Fitting a minibinder to a DUF2653 family protein

A surface that mixes acidic side chains with aromatic and aliphatic ones poses an awkward chemical problem. A binder must cover the oily groups closely without stripping water from charges it cannot compensate. The target here, a DUF2653 family protein from Aneurinibacillus, presented such a surface to a helical minibinder of 68 residues. All structures and outcomes were computed, and none was checked by experiment.

Target sequence: MKLYFSEQDIIDSCCVFAARQHGCHPEDMEVDLQFHPDQGVHANVRSRLEHAWFHEQDLVDSIAFYLVEYHCFISEHLKVDLTFSEPNGIGAEIIVA

Starting binder: RRLRLRLQIARDMKQFAEEQRGRRFETEEDFRAAFERYIRRTNPGGLSEEQRALYPRYFSWLWEARLN

This is the structural model for those sequences.
């Protein structure tokens, strides 16, 4: 079974995951997703005092964390693949086994 | 800032799932019927535009998660 994440879903996931790591609120985070043909999908993640780059594994971890914490999934059953297409931009496919 | 609203909607769905703990649903239709009863009880005045947009999607995810 597959789920599909939009860019906004990925941004929300990053906000939630980063906020958990820093002990702040998800709404305090700003996230900008970027796609680079040679490097894949990255995210610039910022708050008032913190700044970090999320690489592919960080994004995968963010999506899994969000699905486990807010949507009742089990992390061991999730396989997350980041995607990029010209019409849809940055997204993700999640296989649930 | 709609993130807070989206997370609250997800949390409400999770609350629904917790109320169903111990119940078995053989079909998605039975699970949806239970969800619709929950929605009518918790939203007697109707759903907001954001709830109408998100509940169907989050419901389908919740159904998939319960199969695990």
């Amino acid at each position: 079974m597959k789920l599909y994440f939009s860019e906004q879903d990925i941004i929300d996931s990053c906000c939630v995951f980063a906020a958990r790591q820093h002990g702040c609120h998800p709404e305090d985070m700003e996230v900008d997703l970027q796609f680079h043909p040679d490097q894949g999908v990255h995210a610039n993640v910022r708050s008032r005092l913190e700044h970090a780059w999320f690489h592919e594994q960080d994004l995968v971890d963010s999506i899994a964390f969000y699905l486990v914490e807010y949507h009742c999934f089990i992390s061991e059953h999730l396989k997350v693949d980041l995607t990029f297409s010209e019409p849809n931009g940055i997204g993700a496919e999640i296989i649930v086994a | 800032r709609r993130l807070r609203l989206r997370l609250q909607i997800a949390r409400d769905m999770k609350q629904f799932a917790e109320e169903q703990r111990g119940r078995r649903f053989e079909t998605e239709e039975d699970f949806r019927a239970a969800f619709e009863r929950y929605i009518r009880r918790t939203n007697p005045g109707g759903l907001s535009e954001e709830q109408r947009a998100l509940y169907p999607r989050y419901f389908s995810w919740l159904w998939e998660a319960r199969l695990n």

The binder began with two helices against the target. In helix 1, Leu3 and Leu7 covered a patch around the target's Pro26, while Arg4 and Arg6 paired with its Glu27 and Asp12. In helix 3, Trp61 lay among the target's Leu3, Phe5, Leu67, His71 and Phe73. Each candidate was made from, and compared with, the best design so far, called the parent.

The first candidate combined R4Q and A10G in helix 1 and was predicted to diminish binding. Gln4 still lay against the target's Glu27 but could not keep the salt bridge. Ala10 had rested on the target's Tyr70, whereas glycine only grazed Tyr70 and His71. Glycine also tends to destabilize helices, although either change could have caused the loss.

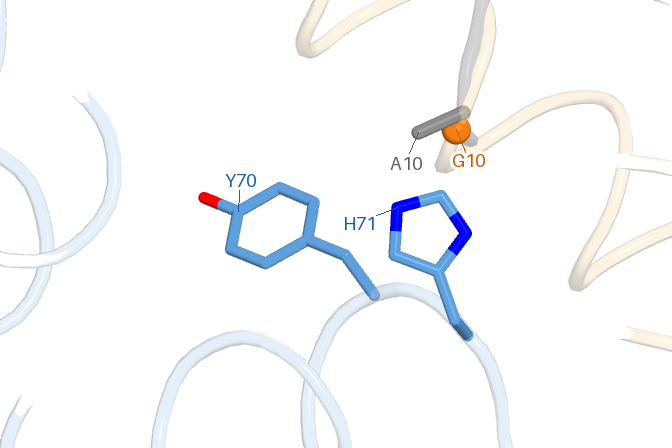
A10G beside target Tyr70 and His71, with the old side chain in gray, the new in orange and target residues in blue. Only one of the repeated predictions is pictured each time, with dashes for its possible hydrogen bonds; the discussion ignores those that don't recur across predictions.

With L7W in helix 1, the modelled interaction got much weaker. Leu7 had fitted against the target's Val16, Pro26 and Tyr70. Tryptophan kept Val16 and Pro26 but met Glu27 in place of Tyr70, and the binder's Leu3 lost its contact with Pro26. The indole ring was probably too bulky for this patch.

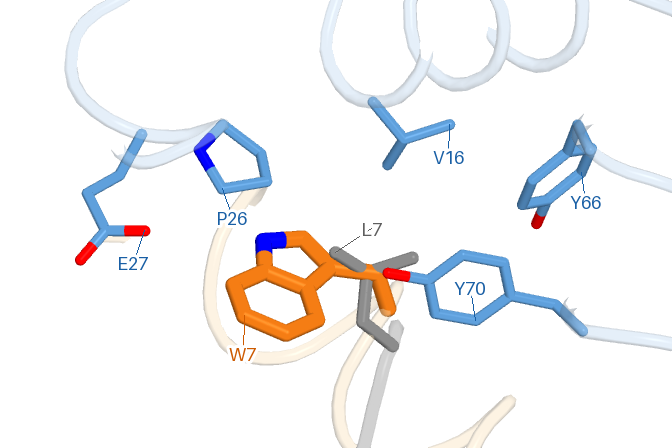
L7W with target Val16, Pro26, Glu27, Tyr66 and Tyr70.

Pairing Y58F with W61L in helix 3 weakened the modelled interaction. Phe58 met the target's His71 as tyrosine had. Leu61 retained the target's Leu3, His71 and Phe73 but no longer reached its Phe5 or Leu67. Poorer filling of this hydrophobic site was a plausible cause, though the missing tyrosine hydroxyl could also have mattered.

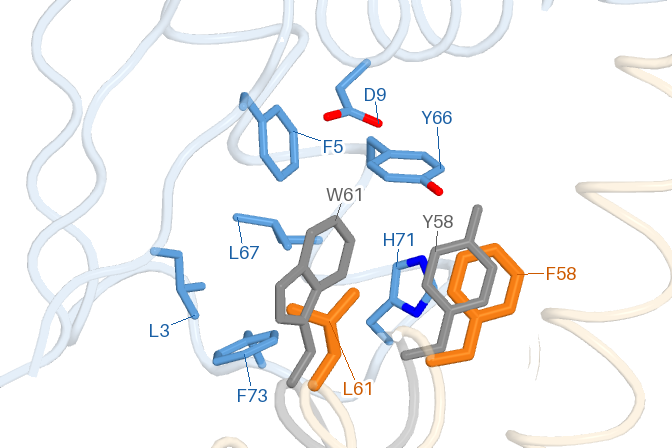
W61L and Y58F among target Leu3, Phe5, Tyr66, Leu67, His71 and Phe73.

R57W, also in helix 3, was predicted to diminish binding sharply. Arg57 had made a hydrogen bond to the backbone of the target's Tyr4 and a salt bridge with its Asp9. The candidate could not be placed reliably, so the tryptophan's contacts were unknown. A large, rigid ring may have been hard to accommodate at this polar spot.

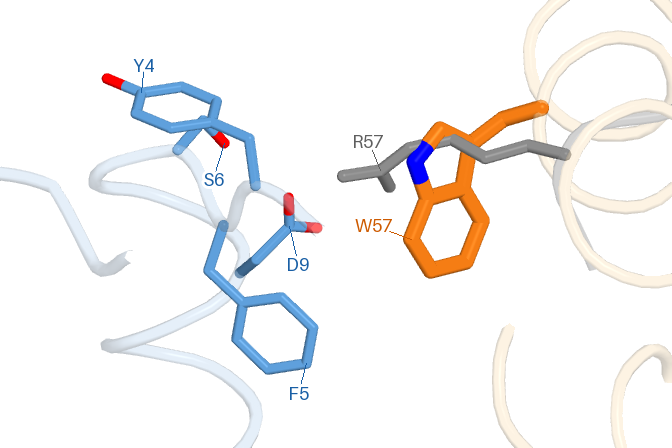
R57W near target Tyr4, Phe5, Ser6 and Asp9.

At the binder's amino terminus, R1N was predicted to boost binding. Neither arginine nor asparagine held a consistent contact with the target, although the binder's Arg4 now settled against the target's Glu27. The contacts offered little explanation, and the effect may have been indirect. This candidate became the parent.

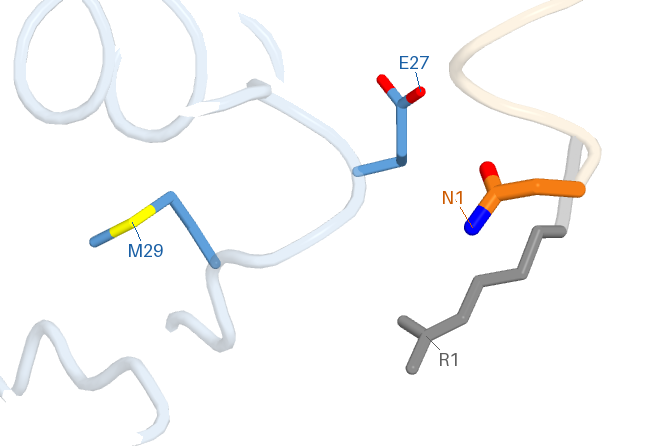
R1N near target Glu27 and Met29.

The modelled interaction got far weaker when N1K, L3M and R57M came together. Lys1 only brushed the target's Glu27. Met3 kept the target's Cys15 but exchanged Asp12 and Pro26 for Glu27, and Met57 gave up arginine's hydrogen bond and salt bridge, scarcely reaching the target's Asp9. With both helices disturbed, no single change could be blamed.

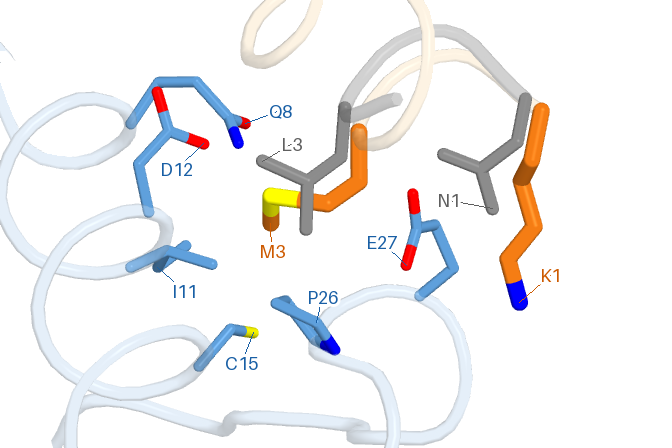
L3M and N1K with target Asp12, Cys15, Pro26 and Glu27.

A candidate carrying A10Y, K14M and E64W was predicted to diminish binding greatly. In the parent, Ala10 touched the target's Tyr70, Lys14 bonded to its Glu69 backbone and leaned on Cys72, and Glu64 met its Met1. No trustworthy arrangement emerged for the new complex. Crowding by the added aromatic rings was one possibility, and loss of the lysine's hydrogen bond another.

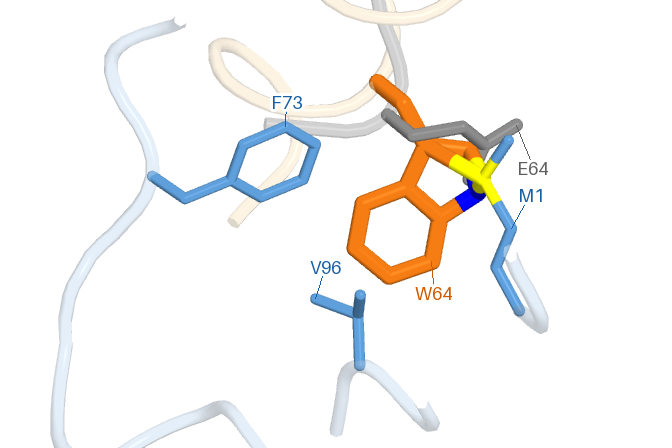
E64W beside target Met1, Phe73 and Val96.

L3V in helix 1 and N68Q at the carboxyl terminus made the modelled interaction stronger. Val3 kept the target's Asp12 and Cys15 and touched Glu27 instead of Pro26. Asn68 had met only the target's His77. Glutamine, one methylene longer, also lay along Phe73 and Ile74 and hydrogen-bonded to the backbones of Cys72 and Ile74. Elsewhere, the binder's Tyr58 gained a hydrogen bond to the target's Tyr66. The longer reach may have helped, but neither change was tested alone. Both passed into the new parent.

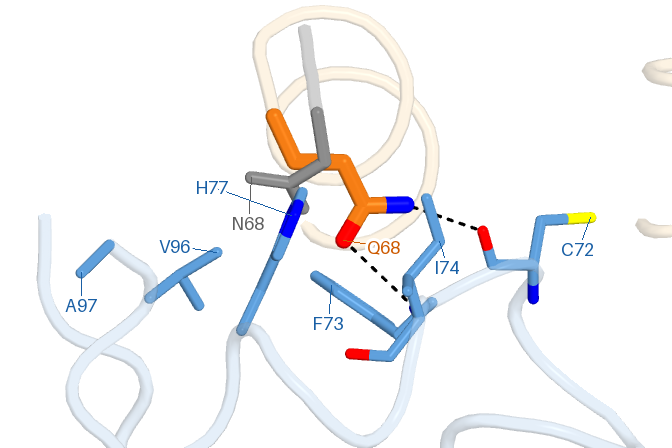
N68Q with target Cys72, Phe73, Ile74 and His77.

Shortening two helix 3 side chains through L62V and L67A left predicted binding about the same. The contact at position 62 shifted from the target's Cys72 to His71, and Ala67 let go of the target's Met1. These leucines seemed dispensable, though gains elsewhere, including a salt bridge from the binder's Arg6 to the target's Asp9, may have hidden a cost. The parent was kept.

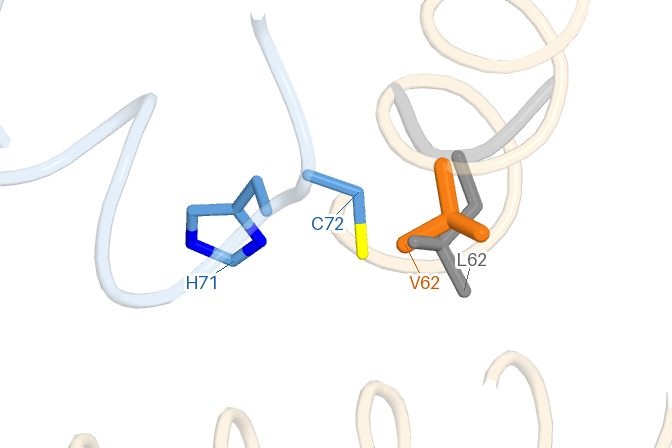
L62V beside target His71 and Cys72.

A65V with Q68L made little difference to the modelled interaction, and neither was retained. Val65 occupied alanine's place in helix 3 against the target's Cys72 and Phe73. Leu68 lost glutamine's backbone hydrogen bonds and only skimmed the target's His77 and Val96. This was a reason for caution in crediting those bonds with the earlier gain.

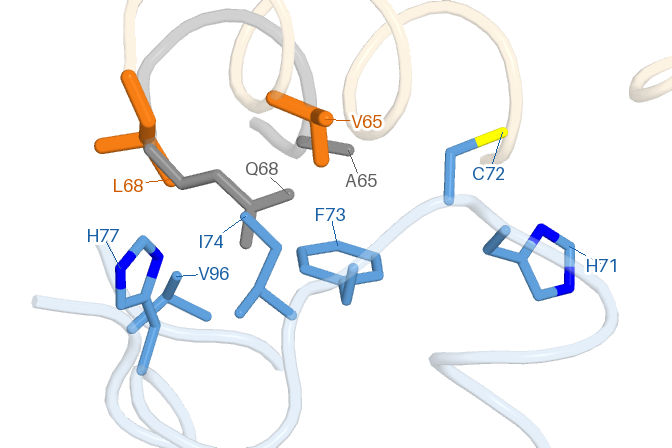
Q68L and A65V with target Cys72, Phe73, Ile74, His77 and Val96.

Together, N1Q and A65K were predicted to diminish binding. In the current parent, Asn1 hydrogen-bonded to the backbone of the target's Glu27, a residue that glutamine hardly reached. Lys65 kept the target's Phe73 and bonded to its His71 backbone but lost Cys72. A long, charged side chain may have suited this spot less well than alanine or valine, though the terminal change could equally have been responsible.

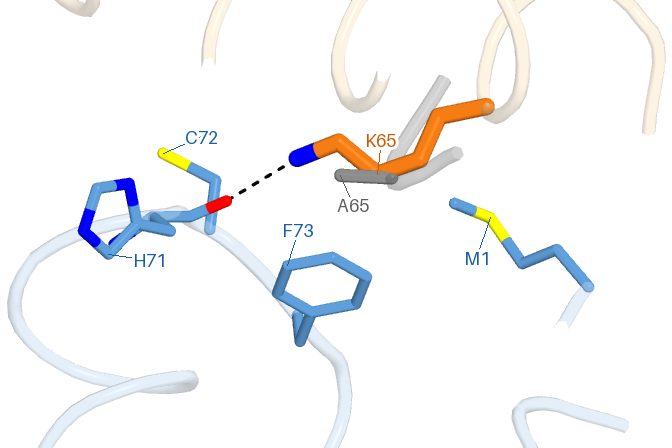
A65K near target Met1, His71, Cys72 and Phe73.

Combining R6K, K14D and Q68K produced a much weaker modelled interaction. Lys6 formed salt bridges with the target's Asp9 and Asp12, so charge pairing survived there. The short Asp14, however, lost the hydrogen bond to the target's Glu69 backbone, and Lys68 had no lasting contact. Those losses, along with an added negative charge facing an acidic target, seemed the likelier causes.

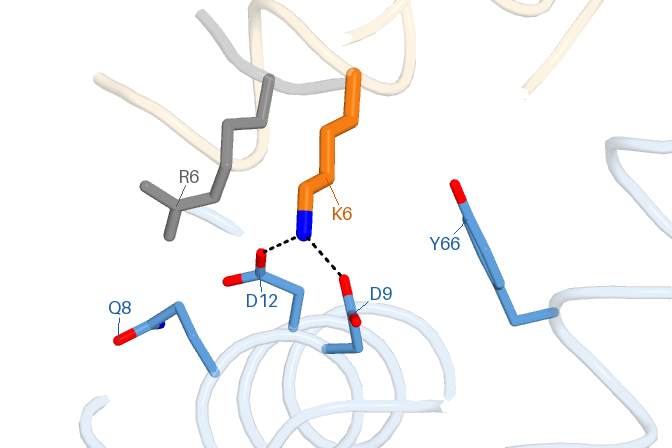
R6K with target Gln8, Asp9, Asp12 and Tyr66.

Predicted binding was essentially unchanged by R4K in helix 1. Arginine and lysine both rested against the target's Glu27, suggesting that the guanidinium group offered nothing special here over another long, positive side chain. The parent kept Arg4.

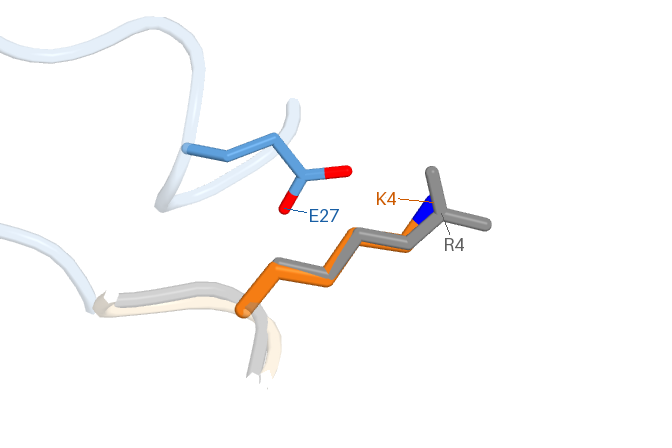
R4K beside target Glu27.

On its own, W61F made the modelled interaction weaker. Phenylalanine preserved contact with the target's Leu3, Phe5 and His71 but lost Asp9 and Phe73, and the hydrogen bond from the binder's Tyr58 to the target's Tyr66 disappeared. Read alongside the earlier leucine variant, this suggested that the site favored the full breadth of an indole.

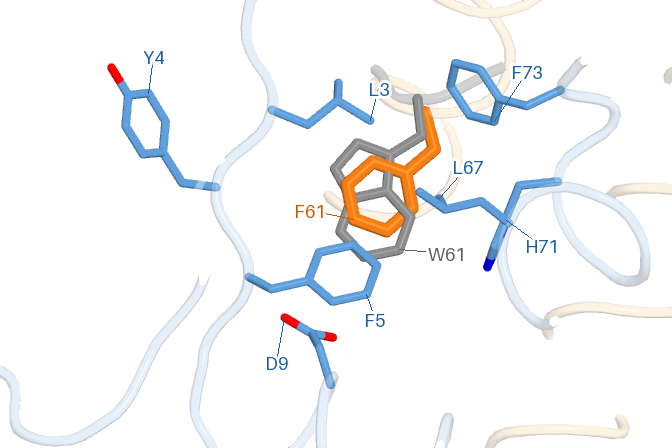
W61F among target Leu3, Phe5, Asp9, His71 and Phe73.

The combination of A17S, R57E and E64I was predicted to boost binding. Ser17 in helix 1, like alanine, only grazed the target's Cys72. In helix 3, Ile64 kept glutamate's contacts with the target's Met1, Leu3 and Phe73 and added Val96, placing a nonpolar side chain in nonpolar surroundings. Glu57 lost arginine's bonds and brought a like charge near the target's Asp9, which now paired with the binder's Arg6. Better hydrophobic contact may have outweighed that repulsion, but the contributions were not separated. All three changes entered the parent.

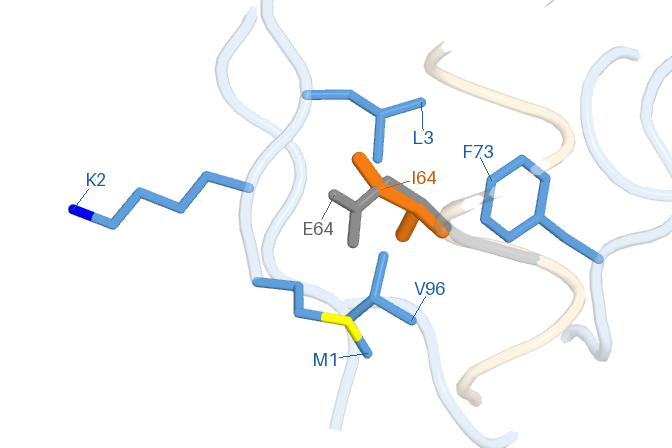
E64I with target Met1, Leu3, Phe73 and Val96.

After R6N in helix 1, the modelled interaction stayed about as strong. Arginine's salt bridges to the target's Asp9 and Asp12 disappeared, as did its contact with Gln8, while asparagine hydrogen-bonded to Asp12. Salt bridges often yield little net benefit because their charges must shed water, which may explain why a neutral donor sufficed. The change was not carried forward.

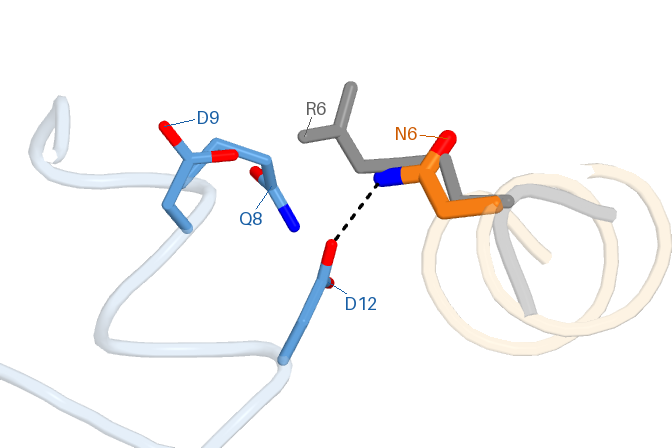
R6N near target Gln8, Asp9 and Asp12.

T42V together with the reversal E57R had no appreciable effect on predicted binding, so the parent stood. Position 42, in helix 2, made no sustained target contact with either side chain. Arg57 recovered its bonds to the target's Tyr4 backbone and Asp9 without evident benefit. Those bonds therefore seemed optional in this parent, and the earlier R57W result may have owed more to tryptophan's bulk than to arginine's absence.

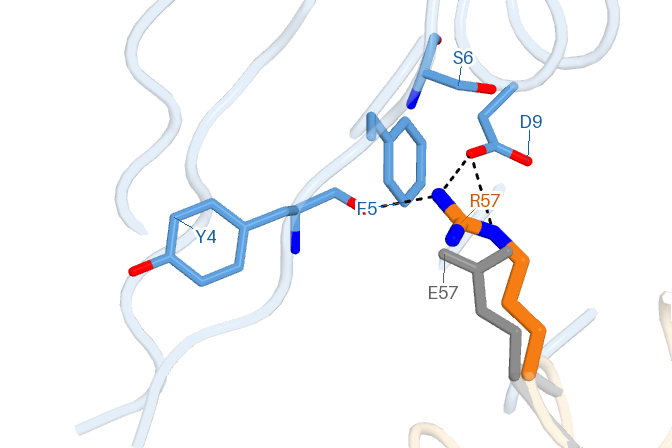
E57R with target Tyr4, Phe5, Ser6 and Asp9.

Q15A in helix 1 left the modelled interaction much as it was. Neither glutamine nor alanine engaged the target steadily, and both sit comfortably in helices, which probably accounted for the tolerance. Gln15 was retained.

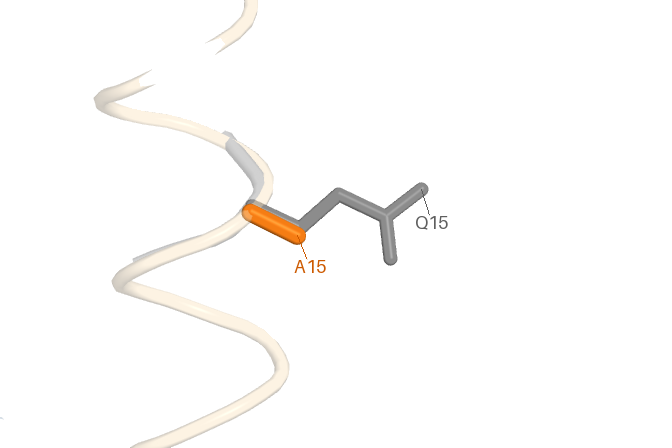
Q15A, with no target residue close enough to be drawn.

The best design overall was the parent carrying R1N, L3V, A17S, R57E, E64I and N68Q. It was predicted to bind far better than the starting design, and its interface was modelled with confidence.

Final binder: NRVRLRLQIARDMKQFSEEQRGRRFETEEDFRAAFERYIRRTNPGGLSEEQRALYPEYFSWLWIARLQ

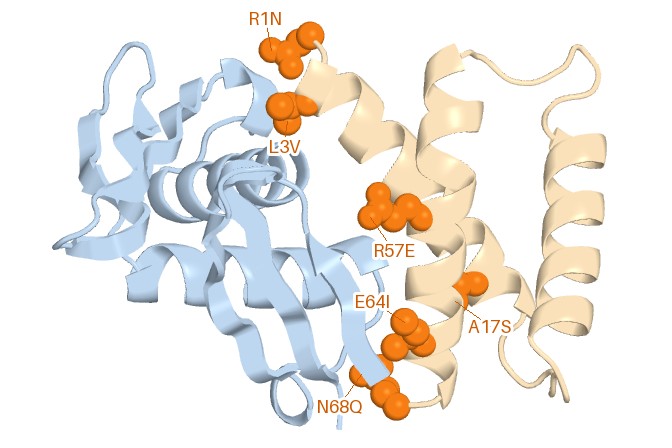
The whole final complex, with the target in pale blue, the binder in pale orange and side chains that differ from the start as orange spheres.

For this target, the predictions favored a binder built around two well-fitted hydrophobic residues. The clearest evidence supported Trp61 against the target's Leu3, Phe5, His71 and Phe73, where smaller side chains lost contact, and Leu7 against its Val16, Pro26 and Tyr70, where tryptophan fared poorly. Grouped changes gave more tentative support to valine at binder position 3, isoleucine at 64, alanine at 10 and a small nonpolar residue at 65.

Around that core, the favored design offered hydrogen bonds to the target's backbone, from Asn1 to Glu27, from Lys14 to Glu69 and from Gln68 to Cys72 and Ile74, although the glutamine appeared replaceable. The binder's Arg11 and Tyr58 bonded to the target's Tyr70 and Tyr66, respectively. Despite the acidic surface, salt bridges from binder positions 6 and 57 appeared optional. The predictions argued most directly against tryptophan at 7 or 57 and against shrinking Trp61. Less certainly, they disfavored large aromatic rings at 10 and 64, aspartate at 14 and lysine at 65.